A tryptophan on a helix, with an aspartate one turn away, is the landmark of this site on a thioesterase family protein from Pseudomonadota. The binder is a nanobody (VHH). Structures and outcomes alike come from a computational model's reading of the interface, with nothing measured in the lab.

Target sequence: MSQDPNVTDLSRLTPGLRGSAEITVGEEQTAPRVGSGRVRVLATPVMINMMEAAALDAIEWLLPEGHQSLGTHLDVGHYAATPVGMRLRATAEVTSVDGRNVEFRVEAFDDRERIGDGTHRRVVVNVARFDMRIQRKLKG

Starting nanobody: QLQLVESGGGLVQAGGSLRLSCTASGSTYNMGWFRQGPGKEREFVAVIKPNGDDTYYVDSVKGRFTISRDNAKNTLYLQMNSLKSEDTAVYYCAADSSRDPGYLYWGKGTRVTVSS

Predicted starting complex, target first:
Amino acid sequence: MSQDPNVTDLSRLTPGLRGSAEITVGEEQTAPRVGSGRVRVLATPVMINMMEAAALDAIEWLLPEGHQSLGTHLDVGHYAATPVGMRLRATAEVTSVDGRNVEFRVEAFDDRERIGDGTHRRVVVNVARFDMRIQRKLKG
Amino acid sequence: QLQLVESGGGLVQAGGSLRLSCTASGSTYNMGWFRQGPGKEREFVAVIKPNGDDTYYVDSVKGRFTISRDNAKNTLYLQMNSLKSEDTAVYYCAADSSRDPGYLYWGKGTRVTVSS
């Protein structure tokens, strides 16, 4: 069934699926430690990492055997600072599925407020086929 | 590294029940069950979120299987009722962890055979 070009083997992926991820902000999650700035607050790349983790949480368990998702696009804002010691919670909700492409609404919160939001897209790939493509690139 | 050990599989007549268990060697985030029937690809069965309340099931088992977890014991359960011959499979426990995001840990599996 998954090998029929006219049948989608991704039928469990539907709009409305949700995922989340949470971390307590420590020194390792600050801008100076990750190299994204000098102010000792939650680094934007860490917020983005958590948004992707939330997207994985929404769909990855539901993918067919031998498949995984890869991030392909992020369009997000990070508009509030979060100090060390607070919790960062990210959420993702599937908004559309088009073939192997999955689009998410993503949001992030600290203990006080929403600190960021935007959109994220992922593509579902067959891992063996993807690995062969990477090996071709290495030979290049 | 996180290790998962399943138990509770066996031979059961159609219409019967079994309860599977899976004990994790450490903290987990999501936990769930997959199964692989004869000649088939491994398929998703059910997953339960860390809070113990959010669950998802494949359509073929809804209303017959119940997933649950005991976080104090790091143990996952699958209550399987009204078993059918098509439920025959090796059942695998799976979990992810906040320490290794995007990585699934797998048990070795426990065999369930449903006879008619």
């Amino acid at each position: 069934m998954s090998q029929d070009p006219n049948v989608t083997d991704l039928s469990r992926l539907t709009p409305g699926l949700r995922g989340s991820a949470e971390i307590t902000v420590g020194e390792e999650q600050t801008a100076p430690r990750v190299g994204s700035g000098r102010v000792r607050v939650l680094a934007t790349p860490v917020m983005i990492n958590m948004m992707e983790a939330a997207a994985l949480d929404a769909i990855e368990w539901l993918l067919p055997e031998g498949h995984q998702s890869l991030g392909t696009h992020l369009d997000v804002g990070h508009y509030a600072a979060t100090p060390v010691g607070m919790r960062l919670r990210a959420t993702a909700e599937v908004t559309s599925v088009d073939g192997r492409n999955v689009e998410f609404r993503v949001e992030a919160f600290d203990d006080r407020e929403r600190i960021g939001d935007g959109t994220h897209r992922r593509v579902v790939v067959n891992v063996a086929r993807f690995d062969m493509r990477i090996q071709r690139k290495l030979k290049g | 590294q996180l290790q998962l050990v399943e138990s509770g599989g066996g031979l059961v007549q159609a219409g019967g029940s079994l309860r599977l268990s899976c004990t994790a060697s450490g903290s987990t985030y999501n936990m769930g069950w997959f199964r692989q029937g004869p000649g088939k690809e491994r398929e998703f069965v059910a997953v339960i979120k860390p809070n113990g309340d959010d669950t998802y099931y494949v359509d073929s088992v809804k209303g017959r299987f119940t997933i649950s977890r005991d976080n104090a014991k790091n143990t996952l359960y699958l209550q399987m009722n009204s078993l059918k011959s098509e439920d025959t499979a090796v059942y695998y426990c799976a979990a992810d962890s906040s320490r290794d995001p995007g990585y699934l840990y797998w048990g070795k599996g426990t065999r369930v055979t449903v006879s008619s």

Numbering is sequential along each chain and follows no antibody scheme. The tryptophan is target W61, and in the starting model binder N30, F34, F44, V47, A94, D96 and L104 surround it. The aspartate, target D57, forms a hydrogen bond with binder N30 and a salt bridge with binder K49. Each trial is compared with the incumbent, the best design so far.

## Trial 1: Y29L, D96T, L104E

With Y29L in CDR1 and D96T and L104E in CDR3, predicted affinity decreases sharply. In the incumbent, binder Y29 hydrogen-bonds to the backbone of target S20, binder D96 hydrogen-bonds to target W61, and binder L104 lies against the same ring. The variant cannot be placed reliably. A charge in place of leucine plausibly suits the ring poorly, but any of the substitutions could be responsible.

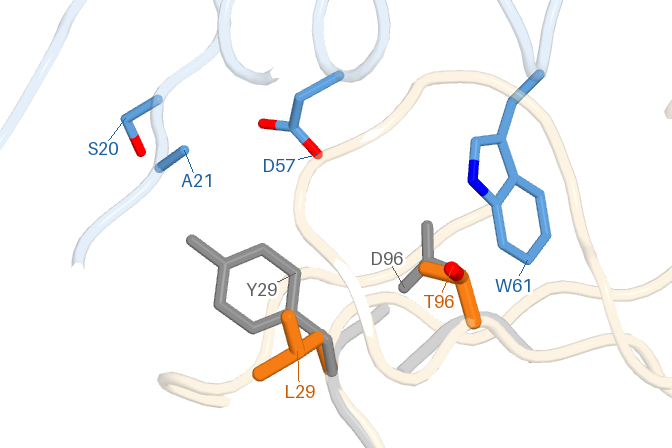
Binder D96T and Y29L laid onto the incumbent's pose near target S20, A21, D57 and W61, with old side chains gray, new ones orange and target residues blue. Dashes in these pictures mark polar contacts in a single prediction; the description keeps to bonds found in a majority of the models.

## Trial 2: A94V, G102W, L104I

The combination of A94V, G102W and L104I, all in CDR3, is predicted to bind far more weakly. Binder A94 and L104 normally rest against target W61, while binder G102 only grazes target L56. Added bulk and branching may crowd this region, though the new pose is too uncertain to show it.

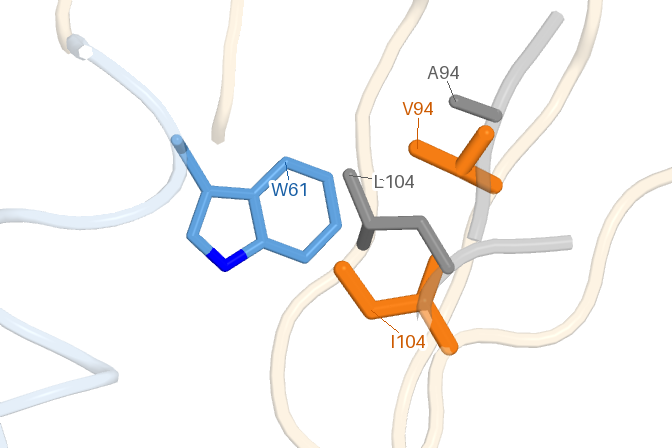
Binder A94V and L104I beside target W61.

## Trial 3: N30H, R99E

Pairing N30H in CDR1 with R99E in CDR3 greatly reduces predicted binding. Binder N30 links both landmarks, hydrogen-bonding to target D57 and leaning on W61, whereas binder R99 has no consistent partner. No dependable pose emerges. A histidine ring may fail to reproduce the amide's geometry, and glutamate may be unwelcome near an acidic site.

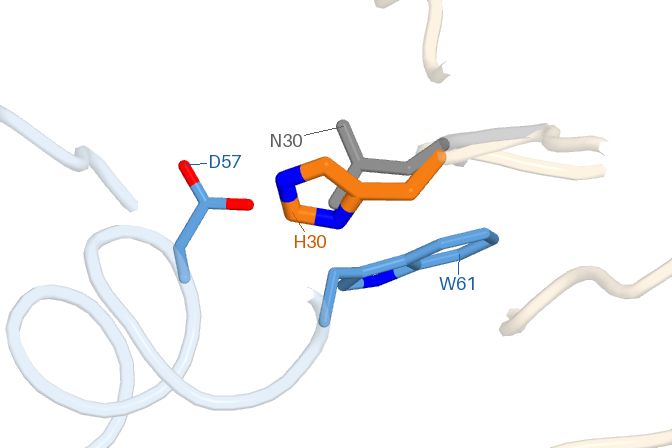
Binder N30H overlaid on the incumbent's pose, with target D57 and W61.

## Trial 4: D53G, T55I, R99W

D53G and T55I in CDR2 accompany R99W in CDR3, and predicted affinity increases. None of these positions holds a lasting contact with the target before or after, but binder P101 now settles against target D57. This suggests an indirect effect on loop shape, which cannot be assigned to one substitution. All three are carried forward.

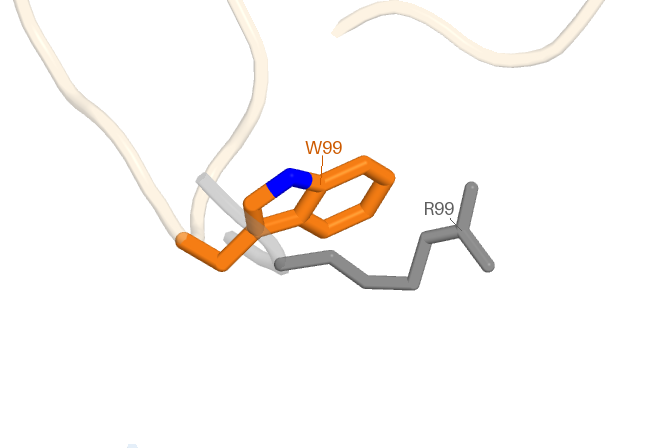
Binder R99W, with no target residue close enough to draw.

## Trial 5: N30L, Y56D

Together, N30L and Y56D are predicted to be very harmful. Leucine cannot make the side-chain hydrogen bond that binder N30 gives target D57. Binder Y56, on the strand leaving CDR2, rests on target L17, a nonpolar partner ill suited to aspartate. Either loss could explain why the model finds no convincing placement.

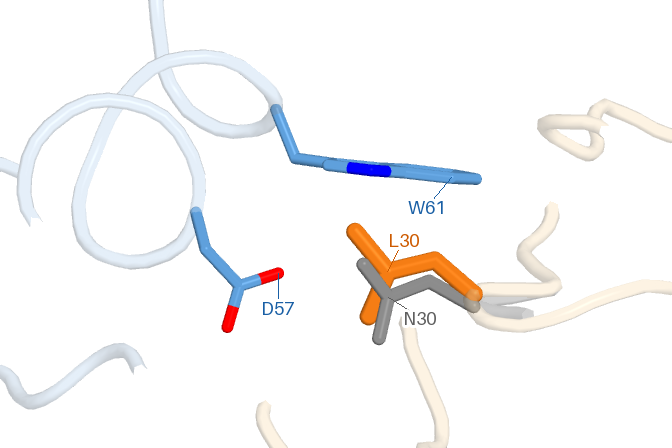
Binder N30L laid onto the incumbent's pose beside target D57 and W61.

## Trial 6: Y56A, A94G, G102K

The variant carrying Y56A, A94G and G102K is predicted to bind much more weakly. It removes the binder ring that meets target L17 and the methyl group that meets target W61. It also puts a long lysine where binder G102 just brushes target E60 and W61. Lost packing and crowding are both plausible, but there is no trustworthy pose to distinguish them.

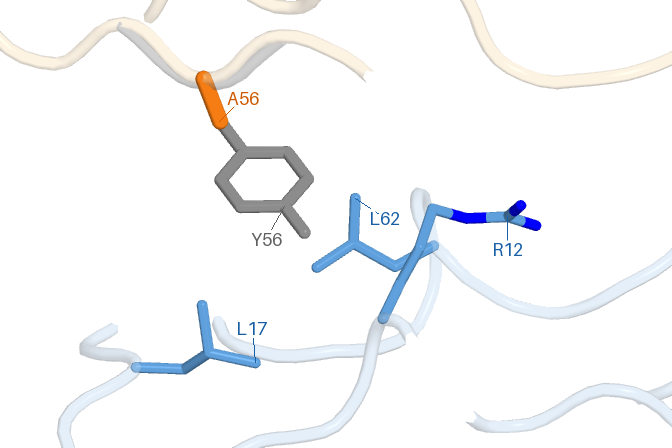
Binder Y56A superimposed on the incumbent's pose, with target R12, L17 and L62.

## Trial 7: D54E

D54E in CDR2 leaves predicted binding essentially unchanged. Binder D54 has no regular contact, and the longer glutamate only skims target R18. The charges are complementary, but so marginal an encounter apparently adds little. The incumbent keeps D54.

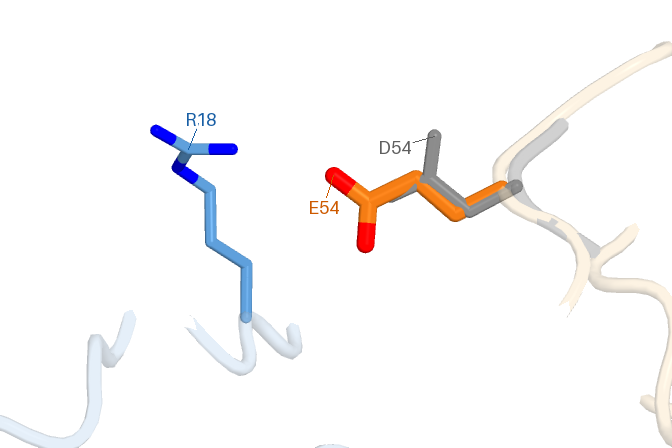
Binder D54E near target R18.

## Trial 8: N30R, D96Q, P101L

When N30R joins the CDR3 substitutions D96Q and P101L, predicted affinity decreases steeply. In the incumbent, binder N30 and D96 both touch target W61, and binder P101 lies along the helix at target A53, L56 and D57. Glutamine removes the like-charge pairing of binder D96 with target D57, yet any relief seems outweighed by the combined disturbance. The variant's contacts cannot be read with confidence.

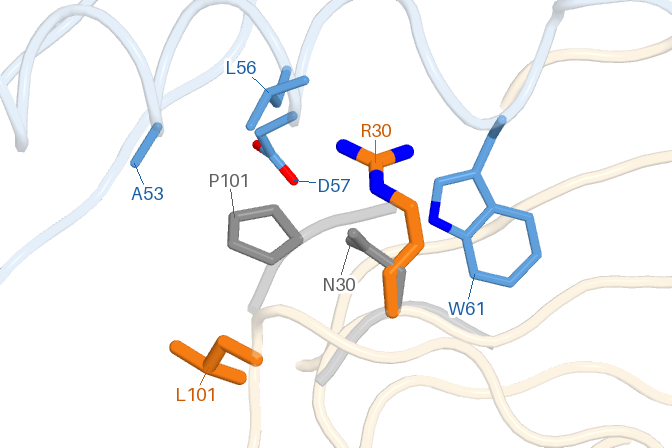
Binder N30R and P101L overlaid on the incumbent's pose, with target A53, L56, D57 and W61.

## Trial 9: N30S, Y56R

N30S with Y56R is predicted to be strongly harmful, and the pose becomes uncertain. Serine remains polar but may be too short to reach both target D57 and W61. Arginine replaces the aromatic ring against target L17 and may also be repelled by nearby target R12 and R18. The two effects cannot be separated here.

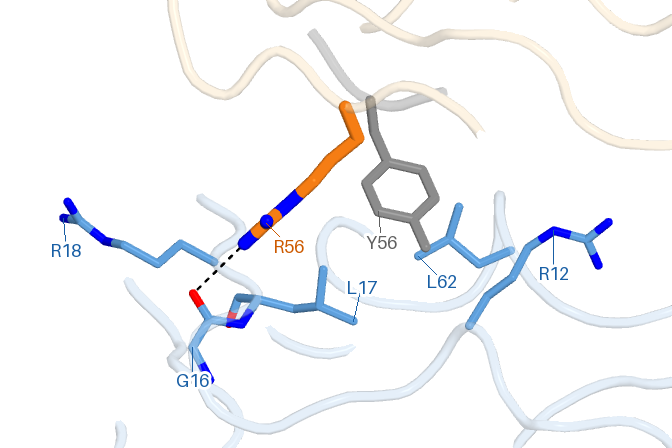
Binder Y56R among target R12, G16, L17, R18 and L62.

## Trial 10: P50G

With P50G alone in CDR2, the nanobody is predicted to bind more tightly. Neither proline nor glycine engages the target steadily, but neighbouring binder N51 gains a hydrogen bond to target S20. Proline restricts the backbone, so glycine probably lets the loop turn N51 toward the target strand. This variant becomes the incumbent.

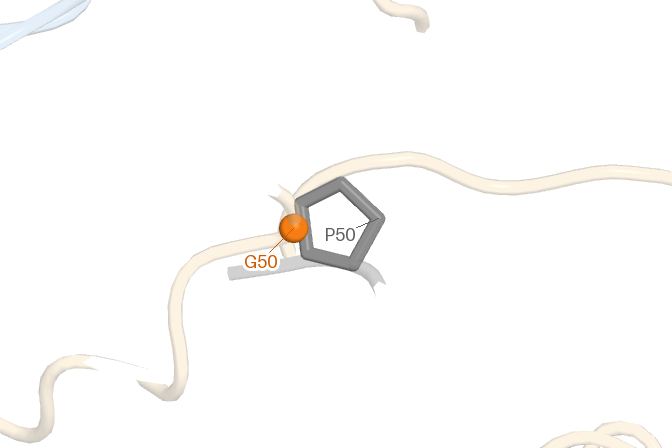
Binder P50G, with no target residue within drawing distance.

## Trial 11: D54E

D54E, now in the loop that carries G50, is predicted to be harmless but brings no clear gain. Neither acid keeps a contact with the target, which fits a position at the margin of the interface. D54 stays.

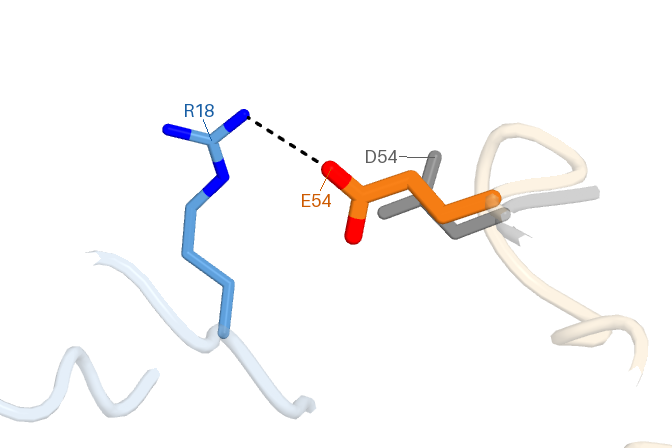
Binder D54E with target R18.

## Trial 12: N30R

N30R is tried by itself, and predicted binding is severely reduced. The incumbent's asparagine bonds to target D57 and touches W61, while the arginine variant has no reliable placement. Opposite charge to D57 is evidently not enough, and the position seems to need a compact amide. That reading also fits the histidine, leucine and serine variants, although each carries another substitution.

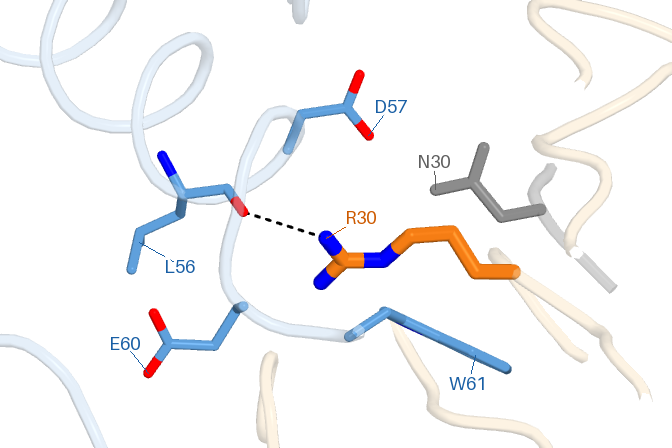
Binder N30R beside target L56, D57, E60 and W61.

## Trial 13: N51S, D96V

Combining N51S and D96V brings a large decrease in predicted affinity. Both alter hydrogen-bonding residues: binder N51 pairs with target S20, and binder D96 with target W61. Serine has less reach, and valine has no polar group. With the pose unresolved, the cause remains open. Threonine, glutamine and valine at position 96 all occur in designs with far weaker predicted binding, but never alone.

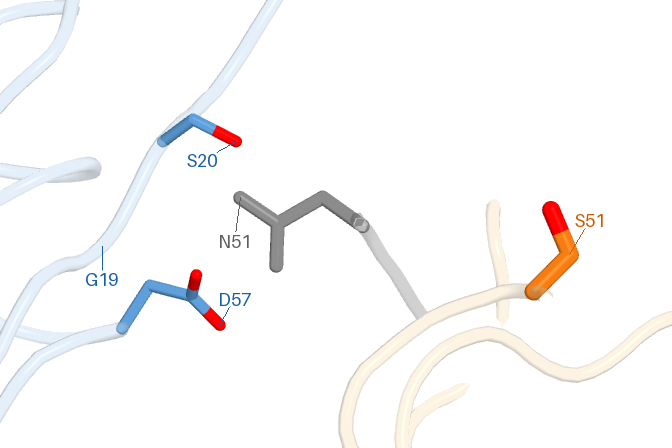
Binder N51S laid onto the incumbent's pose near target G19, S20 and D57.

## Trial 14: P101L

On its own, P101L reduces predicted binding. Binder P101 sits against target A53 and D57, and leucine keeps both partners while adding target A21. The contacts therefore do not explain the loss. Proline's rigidity may help hold CDR3 in shape, and the incumbent retains it.

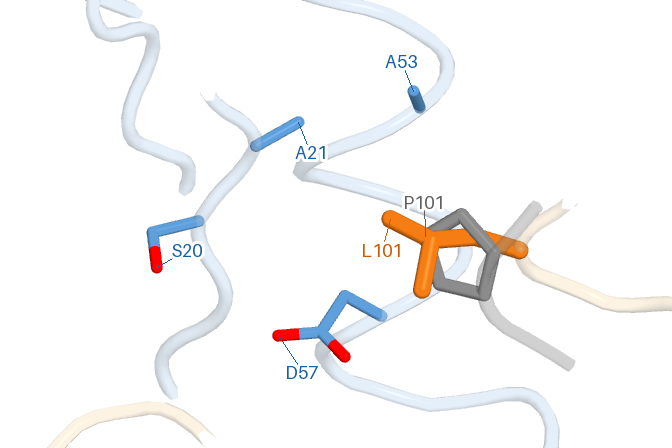
Binder P101L with target S20, A21, A53 and D57.

## Trial 15: W99R, D100R

The adjacent CDR3 substitutions W99R and D100R are predicted to be helpful. Binder W99 has no stable partner, whereas the restored arginine lies against target I23, and binder P101 gains contact with target A21. Position 100 has no steady contact in either form. Added positive charge may suit the acidic surface, or the loop may shift, and neither substitution is isolated. Both enter the incumbent.

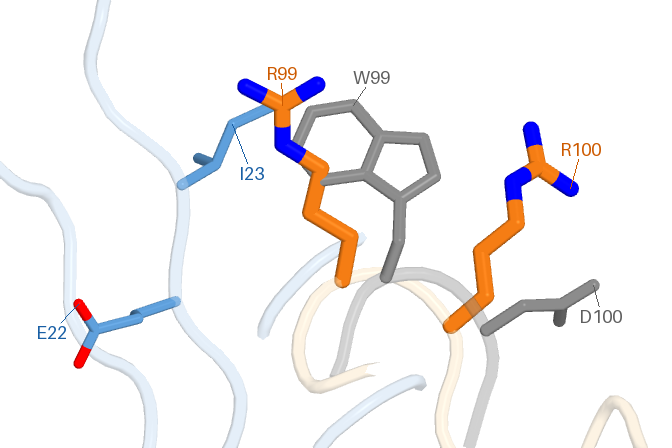
Binder W99R and D100R near target E22 and I23.

## Trial 16: R99K

After R99K, predicted affinity is about the same. Lysine lets go of target I23, and binder P101 loses its contact with target A21. Those contacts thus seem dispensable, and the conserved positive charge may matter more. The incumbent keeps R99.

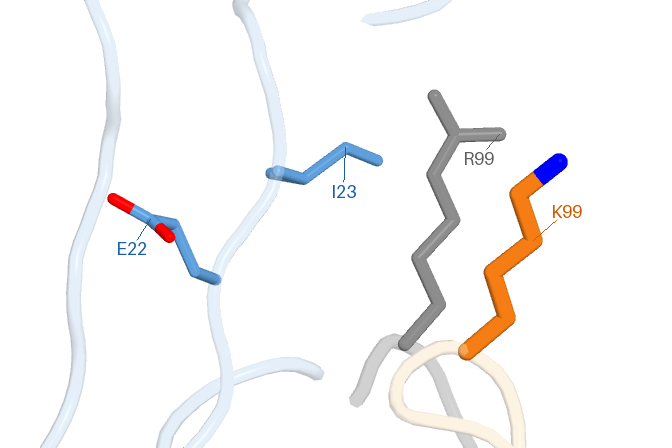
Binder R99K beside target E22 and I23.

## The resulting design

The best design is that of trial 15, which differs from the start by P50G, D53G, T55I and D100R. It is predicted to bind far more tightly than the starting nanobody, and its modelled interface is moderately confident.

Final nanobody: QLQLVESGGGLVQAGGSLRLSCTASGSTYNMGWFRQGPGKEREFVAVIKGNGGDIYYVDSVKGRFTISRDNAKNTLYLQMNSLKSEDTAVYYCAADSSRRPGYLYWGKGTRVTVSS

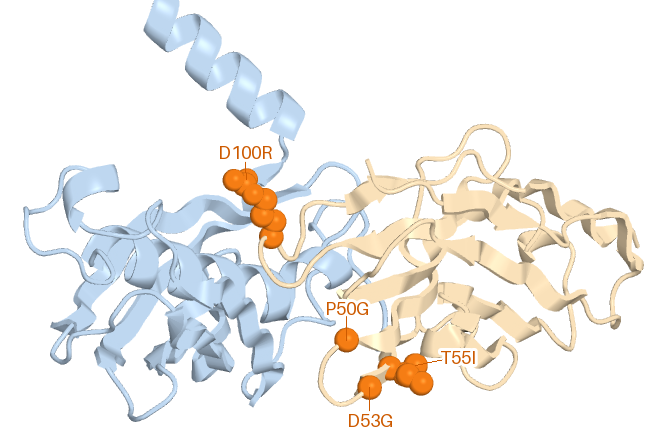
The whole final complex, with the target pale blue, the binder pale orange and side chains that differ from the start as orange spheres.

## What this target wants from a binder

The predictions favor a largely nonpolar cradle for target W61, built from binder F34, V47, A94 and L104, with D96 supplying a hydrogen bond. Target D57 takes hydrogen bonds from binder Y29 and N30 and a salt bridge from K49. Alongside, the binder aromatics F44 and Y56 cover target R12, L17 and L62, and binder R42 pairs with target E65. Single substitutions support asparagine at 30 and proline at 101. The other assignments rest on modelled contacts or combined substitutions.

Along the target's strand, the predictions favor glycine at binder 50, with N51 bonding to target S20. They also favor positive side chains at binder 99 and 100, next to the backbone hydrogen bond between binder S98 and target E22. Binder 54 accepts either acid.

The clearest things to avoid are arginine at binder 30 and leucine at 101. Changes at binder 56, 94, 96 and 104 also look risky, since every combination involving them is predicted to bind far more weakly. The predicted gains come from loop positions that had no steady target contact, with the residues around target W61 left intact.